A tryptophan stands out at this site, set in a strand of the target, the UPF0102 protein B6D55_00125 from an unclassified Candidatus Omnitrophota bacterium. Its partner here is a 94-residue minibinder. Every structure, and every gain, loss or lack of change, is a computational estimate, not a measurement.

Target sequence: MNKGRVYEEKASQFLSLKGYKILERNFFSSAGEIDIIAQDKRDLVFVEVKERKNTFYSPYEAVERNKRRKIIQTAKYYLLRRKIKNTPLRFDVVSITEGKNWRVYELIKDAFSVDE

Starting binder: QLLTADLLKLSADDLKKYFKDHKDEINKKFGTDLTDDIIDKVVDLIEEARKKNGPNLPVSVIAFALAEAGAFPPGRLFDDPIKEVNVDIGVWVD

In silico complex, binder last:
Amino acid sequence: MNKGRVYEEKASQFLSLKGYKILERNFFSSAGEIDIIAQDKRDLVFVEVKERKNTFYSPYEAVERNKRRKIIQTAKYYLLRRKIKNTPLRFDVVSITEGKNWRVYELIKDAFSVDE
Amino acid sequence: QLLTADLLKLSADDLKKYFKDHKDEINKKFGTDLTDDIIDKVVDLIEEARKKNGPNLPVSVIAFALAEAGAFPPGRLFDDPIKEVNVDIGVWVD
Repeated sequence: MNKGRVYEEKASQFLSLKGYKILERNFFSSAGEIDIIAQDKRDLVFVEVKERKNTFYSPYEAVERNKRRKIIQTAKYYLLRRKIKNTPLRFDVVSITEGKNWRVYELIKDAFSVDE
Repeated sequence: QLLTADLLKLSADDLKKYFKDHKDEINKKFGTDLTDDIIDKVVDLIEEARKKNGPNLPVSVIAFALAEAGAFPPGRLFDDPIKEVNVDIGVWVD
């Protein structure tokens, strides 16, 4: 299991404890990739997973504009491919900061929108 | 709210006083094990973070400092120990 999949697994477990239902992982399109696709109540949620090593010097970083565009395009492809209509959408981030013997998860709900 | 980003703007002395004054309430609410020695470590870690990252620190720095200082018991996930609008925080200690 590669390093990215380990953190996606940890994020999936955390999201499940938060009440998300995990639908798919590692969904690809020609435009990009979505790490986790989940249901949170009525919302269909596209989740980006970020790993940070512990330094108190590296606070959470927003998803870059080009990465946001790729995620949004891949989400549109997912909706078409799965024939999903009329559902509220949301884009979340899970940031995992690893320390010596600890992990801190940050779930940023609604981290960006289609028009950003 | 006991643990907010506004705490990260206090002086080291005021921050230490805050943790000492609210130690029992924080331990009860969040399941931490703050002691005076752990509080000193937490404040030192936060001061180091201010020095390296500048004046506006996210509330997650409190979670980092608490975890690094040993305030959380190992072997379970503490979810929502520190809450901010749109950000949910969880802490796991080995």

That tryptophan is Trp102. The binder's third strand pairs with the target's backbone from Asn101 to Lys109. Its third and fourth helices face the target's Trp102, Val104, Phe56 and Tyr57, while a target helix presents Phe14, Leu17 and Lys18 nearby. Mutations are always in the binder, and the partners they touch belong to the target. Each variant is built on and compared with the incumbent, the best design so far.

What happens with Glu68Met and Leu77Gln? Glu68, in the fourth helix, hydrogen-bonds to Trp102 and also touches Phe56; Leu77, in the first strand, rests against Leu17 and Tyr105.

Result: The variant ranks lower. Methionine reaches both rings but loses the hydrogen bond, and polar glutamine leaves its greasy patch. Either loss could be responsible.

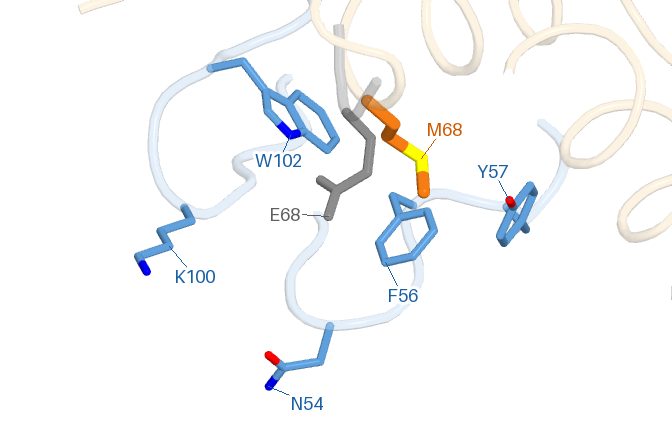
Glu68Met near Phe56 and Trp102, with the old side chain gray, the new one orange and target residues blue. Throughout, dashed lines are the polar contacts of just the one model drawn; the text follows the consensus of the predictions, so the two can differ.

How about Lys52Val with Ala65Met? Lys52, in the third helix, lies along Tyr57, and Ala65, in the fourth, grazes Phe56.

Result: The pair is predicted to be neutral, so the incumbent stays. Valine still meets Tyr57. Methionine reaches Phe56 as the binder's Leu45 leaves it, perhaps an even trade.

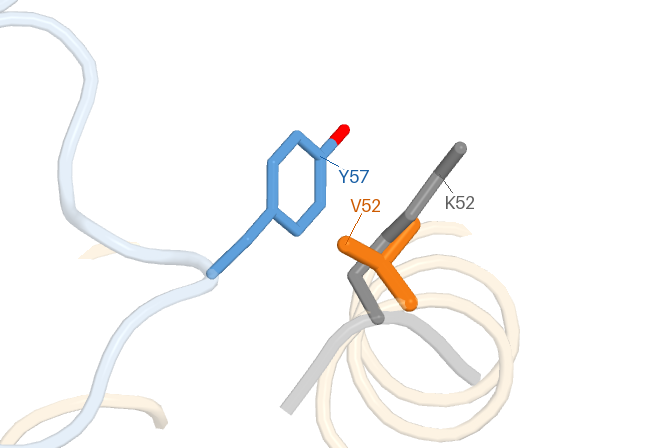
Lys52Val beside the target's Tyr57.

What do Ala63Asn and Asp94Asn do? Ala63, in the fourth helix, sits against Val104, and the terminal Asp94 touches Asn101 and pairs with its backbone.

Result: They are predicted to be strongly deleterious. No reliable pose emerges, so contacts cannot explain why. A polar amide may fit poorly against valine, or the lost charge may matter.

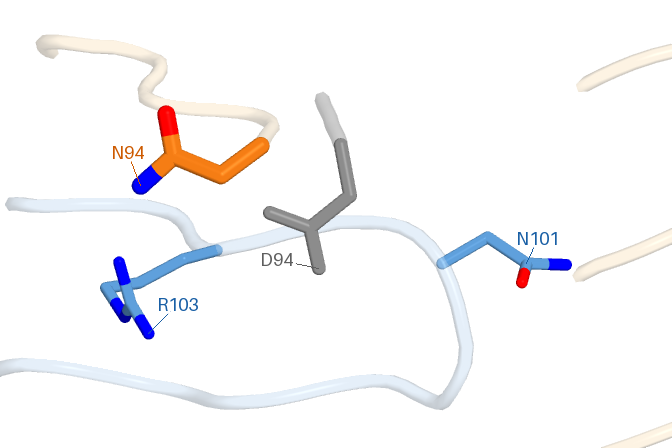
Asp94Asn with the target's Asn101 and Arg103.

Suppose we make Leu45Met and Glu68His? Leu45, in the third helix, leans on Phe56, and Glu68 touches Phe56 and hydrogen-bonds to Trp102.

Result: This variant ranks lower. Methionine keeps Phe56, while histidine touches only Trp102, without the hydrogen bond. The binder's Glu48 and Lys52 also release Tyr57, although other residues reach it, so the cause is uncertain.

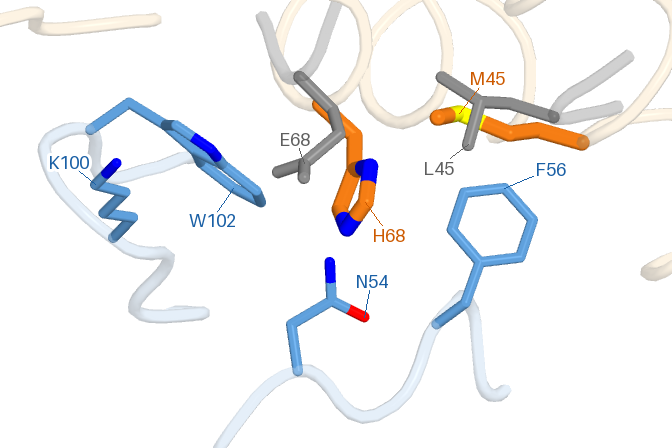
Glu68His and Leu45Met around the target's Phe56 and Trp102.

What follows from Val61Ala and Gly90Ala? Val61, in the fourth helix, brushes Phe56, and Gly90, in the third strand, meets Tyr105 through its backbone alone.

Result: The variant ranks higher and becomes the incumbent. Ala61 has no lasting target contact, while Ala90 keeps the pairing and sets its methyl against Phe14 and Tyr105, plausibly filling a hydrophobic gap. Salt bridges also form, from the binder's Asp79 to Lys18 and its Asp94 to Arg103.

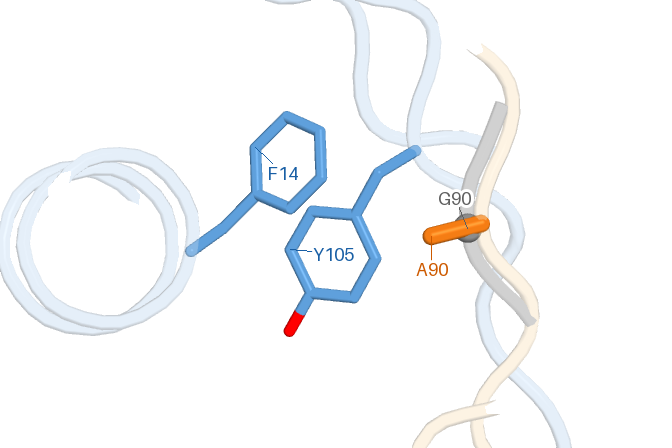
Gly90Ala beside the target's Phe14 and Tyr105.

And Asn86Phe with Asp94Leu? These loop residues flank the third strand, pairing with the backbones of Lys109 and Asn101 respectively, and Asp94 now bridges to Arg103.

Result: The variant ranks far lower, with no trustworthy pose to interpret. Hydrophobic groups may suit these polar ends badly, and leucine cannot form the salt bridge.

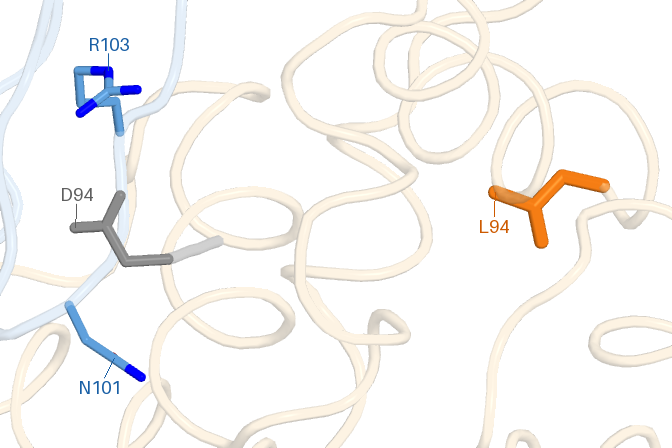
Asp94Leu near the target's Asn101 and Arg103, with the variant overlaid on the earlier design's pose.

Where do Lys52Glu and Val93Ile lead? Lys52 has no persistent contact in this incumbent, and Val93, in the third strand, skims Asn101 and Trp102.

Result: The combination is predicted to be deleterious. Neither new side chain gains a partner, while the binder's Ala63 slips from Val104 and its Ala90 side chain from Tyr105. A small shift in seating may be the cause.

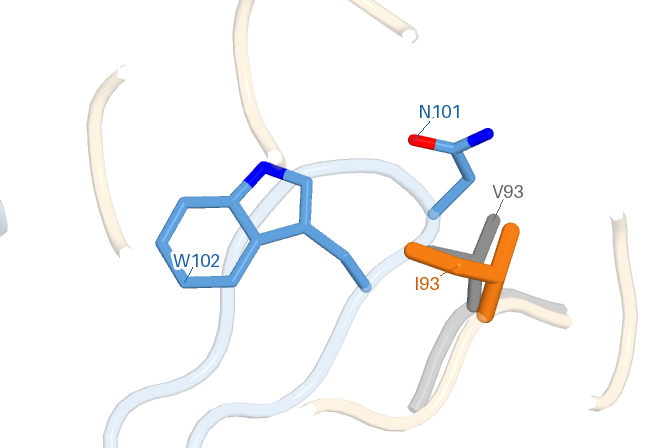
Val93Ile near the target's Asn101 and Trp102.

What does Phe64His do alone? Phe64 projects from the fourth helix onto Thr97, Trp102 and Val104.

Result: It ranks lower. Histidine keeps Thr97 and Val104 and reaches Phe56, but loses Trp102, and the binder's Ala63 leaves Val104. This largely nonpolar surface probably prefers phenylalanine to a smaller, polar ring.

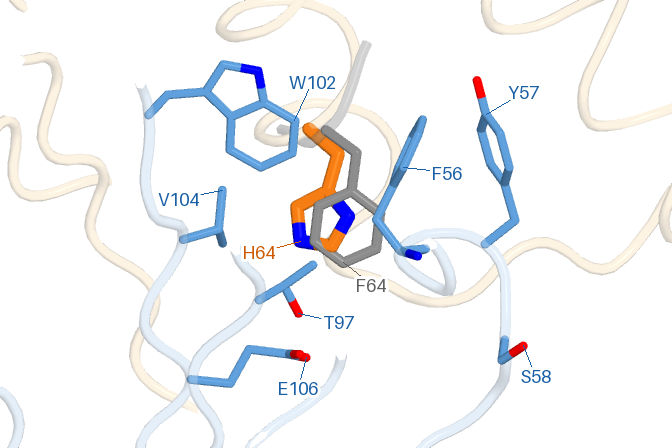
Phe64His among the target's Phe56, Thr97, Trp102 and Val104.

How do Val87Thr and Val93Leu fare? Both sit in the third strand, Val87 against Glu106 and Ile108, and Val93 at the fringe of Asn101 and Trp102.

Result: A strongly deleterious effect is predicted. Leucine gains a firmer contact with Trp102, but threonine only grazes Leu107 and Ile108, and contacts elsewhere fall away. A hydroxyl replacing a methyl may spoil the fit at 87, though leucine could share the blame.

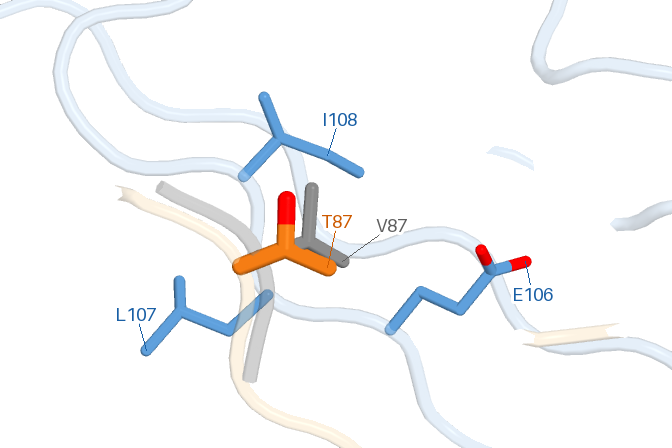
Val87Thr beside the target's Glu106, Leu107 and Ile108.

What of Glu68Gln and Trp92Tyr? Glu68 hydrogen-bonds to Trp102, while Trp92, in the third strand, lies against Arg103 and pairs with its backbone.

Result: The variant ranks lower, although both replacements keep those interactions. The binder's Ala63, Phe64 and Val91 all lose Val104, which may be the cost. Evidently a hydrogen bond at 68 does not guarantee the ranking.

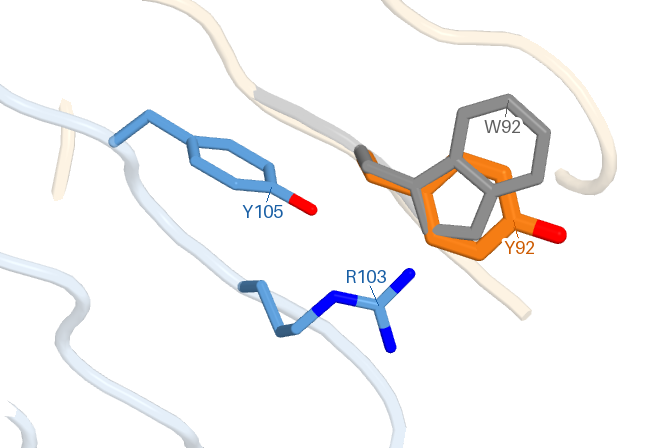
Trp92Tyr beside the target's Arg103 and Tyr105.

What happens with Asp79Leu by itself? Asp79, in a loop, touches Lys18 and forms a salt bridge with it.

Result: The mutation is predicted to be beneficial and is carried forward. Leucine gives up the bridge and settles against Phe14. Covering an aromatic ring is probably worth more here than an ion pair that must compete with water.

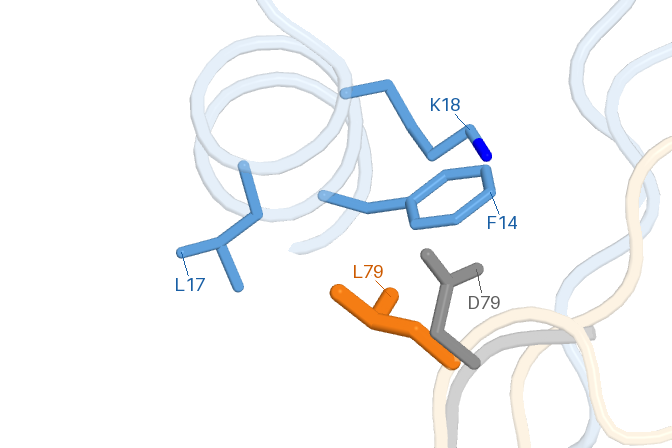
Asp79Leu near the target's Phe14, Leu17 and Lys18.

And if we make Ala67Gln and Leu79Gln? Ala67, in the fourth helix, rests on Trp102, and Leu79 on Phe14.

Result: The variant ranks far lower and yields no dependable pose. Both mutations put a polar amide at a nonpolar contact, a plausible cause, but their effects cannot be separated.

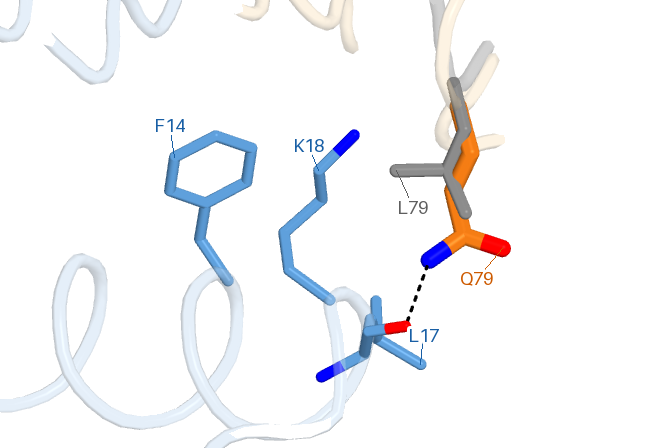
Leu79Gln near the target's Phe14, Leu17 and Lys18.

What comes of Pro81Val and Val85Gly? Pro81 is in the second strand and Val85 in the following loop, and neither keeps contact with the target.

Result: The variant ranks higher and takes over as incumbent. The new residues also stay clear of the target, but the binder's Asn86 engages Lys109 more fully. Valine suits strands and glycine eases turns, so a more relaxed backbone is a possible reason. It gains despite the binder's Lys83 approaching the like-charged Lys18.

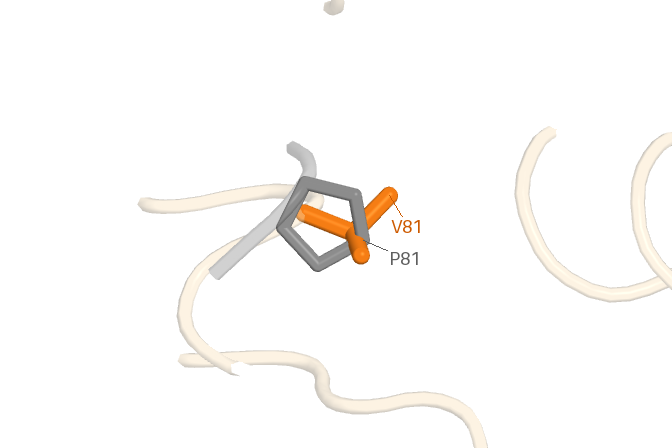
Pro81Val, with no target residue close enough to draw.

What about Ala61Val, restoring the starting residue? Ala61 has no regular partner on the target.

Result: The change is predicted to be neutral, and alanine stays. Valine just brushes Phe56 again. This suggests that Gly90Ala supplied the earlier joint gain, although the surrounding sequence has since changed.

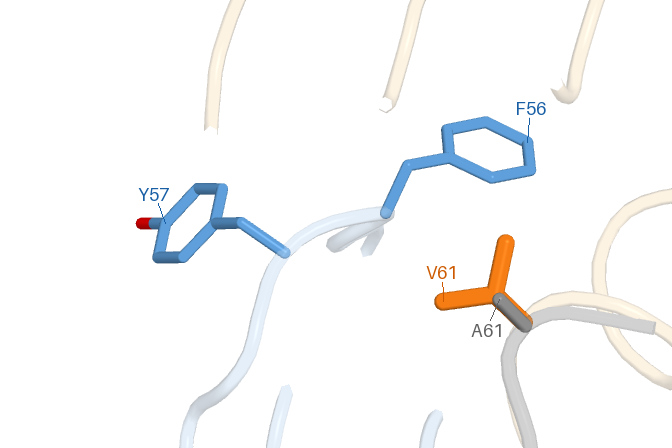
Ala61Val near the target's Phe56 and Tyr57.

How do Leu57Phe and Ala90Gln behave? The binder's Leu57, in a loop, grazes the target's Tyr57, while Ala90 touches Phe14 and pairs with Tyr105.

Result: Together they rank far lower. Phenylalanine settles on Tyr57, and glutamine keeps alanine's contacts while adding a hydrogen bond to the Tyr105 backbone. These gains do not explain the drop; crowding at either position might.

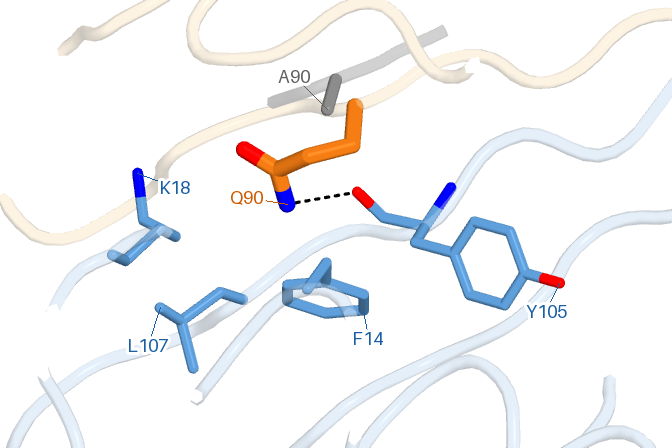
Ala90Gln among the target's Phe14, Lys18, Tyr105 and Leu107.

What if Leu57Phe comes with Ala90Leu instead? The same residues are replaced, one skimming Tyr57 and the other touching Phe14.

Result: This too is predicted to be strongly deleterious. Phe57 now finds no stable partner. Leu90 meets Phe14 and Tyr105, but the binder's Leu79 and Leu77 lose those respective rings, as though displaced. Leu57Phe, common to both variants, is also suspect.

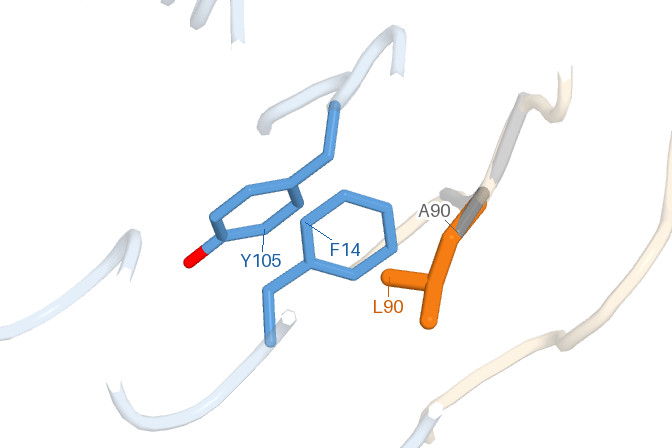
Ala90Leu beside the target's Phe14 and Tyr105.

What do Ser60Asn and Val91Ile bring? Ser60, in the fourth helix, only just reaches Glu106, and Val91, in the third strand, sits against Val104.

Result: The prediction is neutral, leaving the incumbent in place. Asparagine hydrogen-bonds to Glu106, while isoleucine only skims Arg103 and Val104. A gain and a loss may cancel.

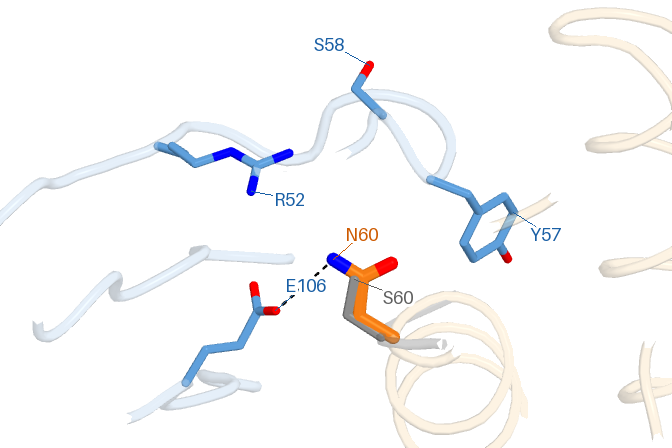
Ser60Asn near the target's Tyr57 and Glu106.

And Leu79Met with Ala90Met? Leu79 and Ala90 both touch Phe14.

Result: The variant ranks lower. Met90 reaches Phe14 and Tyr105, Met79 moves to Leu17 and Lys18, and the binder's Leu77 loses Tyr105. Again, bulk at 90 may push neighbours aside, though no variant tests that alone.

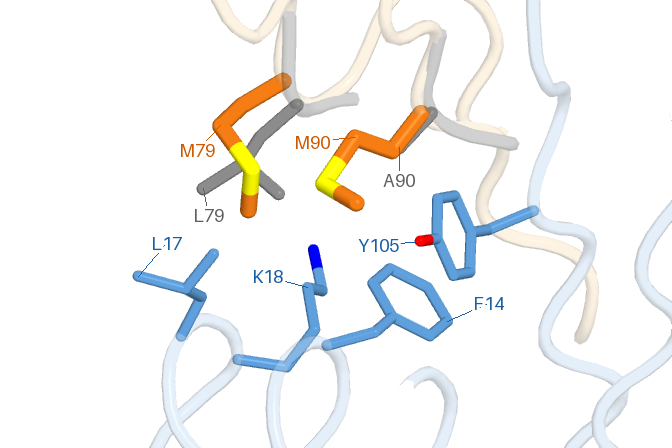
Ala90Met and Leu79Met among the target's Phe14, Leu17, Lys18 and Tyr105.

The best design carries Val61Ala, Asp79Leu, Pro81Val, Val85Gly and Gly90Ala. It ranks far higher than the start, and its interface is predicted with confidence.

Final binder: QLLTADLLKLSADDLKKYFKDHKDEINKKFGTDLTDDIIDKVVDLIEEARKKNGPNLPVSAIAFALAEAGAFPPGRLFLDVIKEGNVDIAVWVD

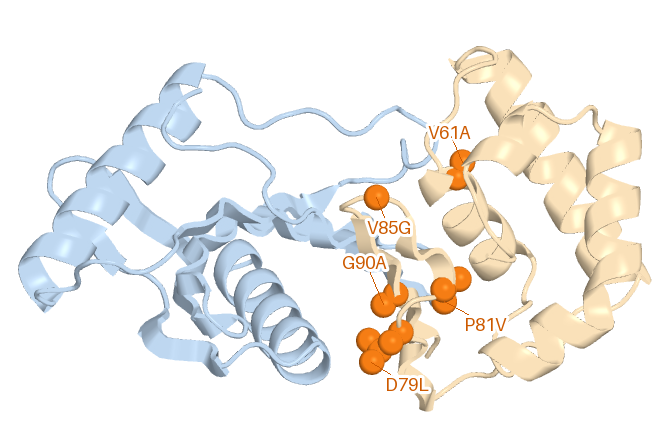
The final complex, target pale blue and binder pale orange, with side chains that differ from the start as orange spheres.

So what does this target want? The predictions favor a binder strand paired with the target's backbone from Asn101 to Lys109, with hydrophobic contacts on both sides. On one side, the binder's Phe64 covers Phe56, Thr97, Trp102 and Val104, supported by small alanines at 63 and 67, Val91 and a hydrogen bond from Glu68. On the other, they favor a small Ala90 and a hydrophobic Leu79 against Phe14, with Leu77 on Tyr105.

At the margins, the favored design keeps the binder's Asp80 and Asp88 bridged to Lys18, Trp92 against Arg103, and polar Asn86 and Asp94 at the strand's ends. Away from the target, it uses Val81 with Gly85.

The predictions argue against histidine at 64 and, less firmly because the mutations came in pairs, against polar groups at 63, 67, 77 or 87, bulk at 57 or 90, and replacing Glu68 or Asp94. An added contact is no assurance of a higher ranking, especially when neighbours lose theirs.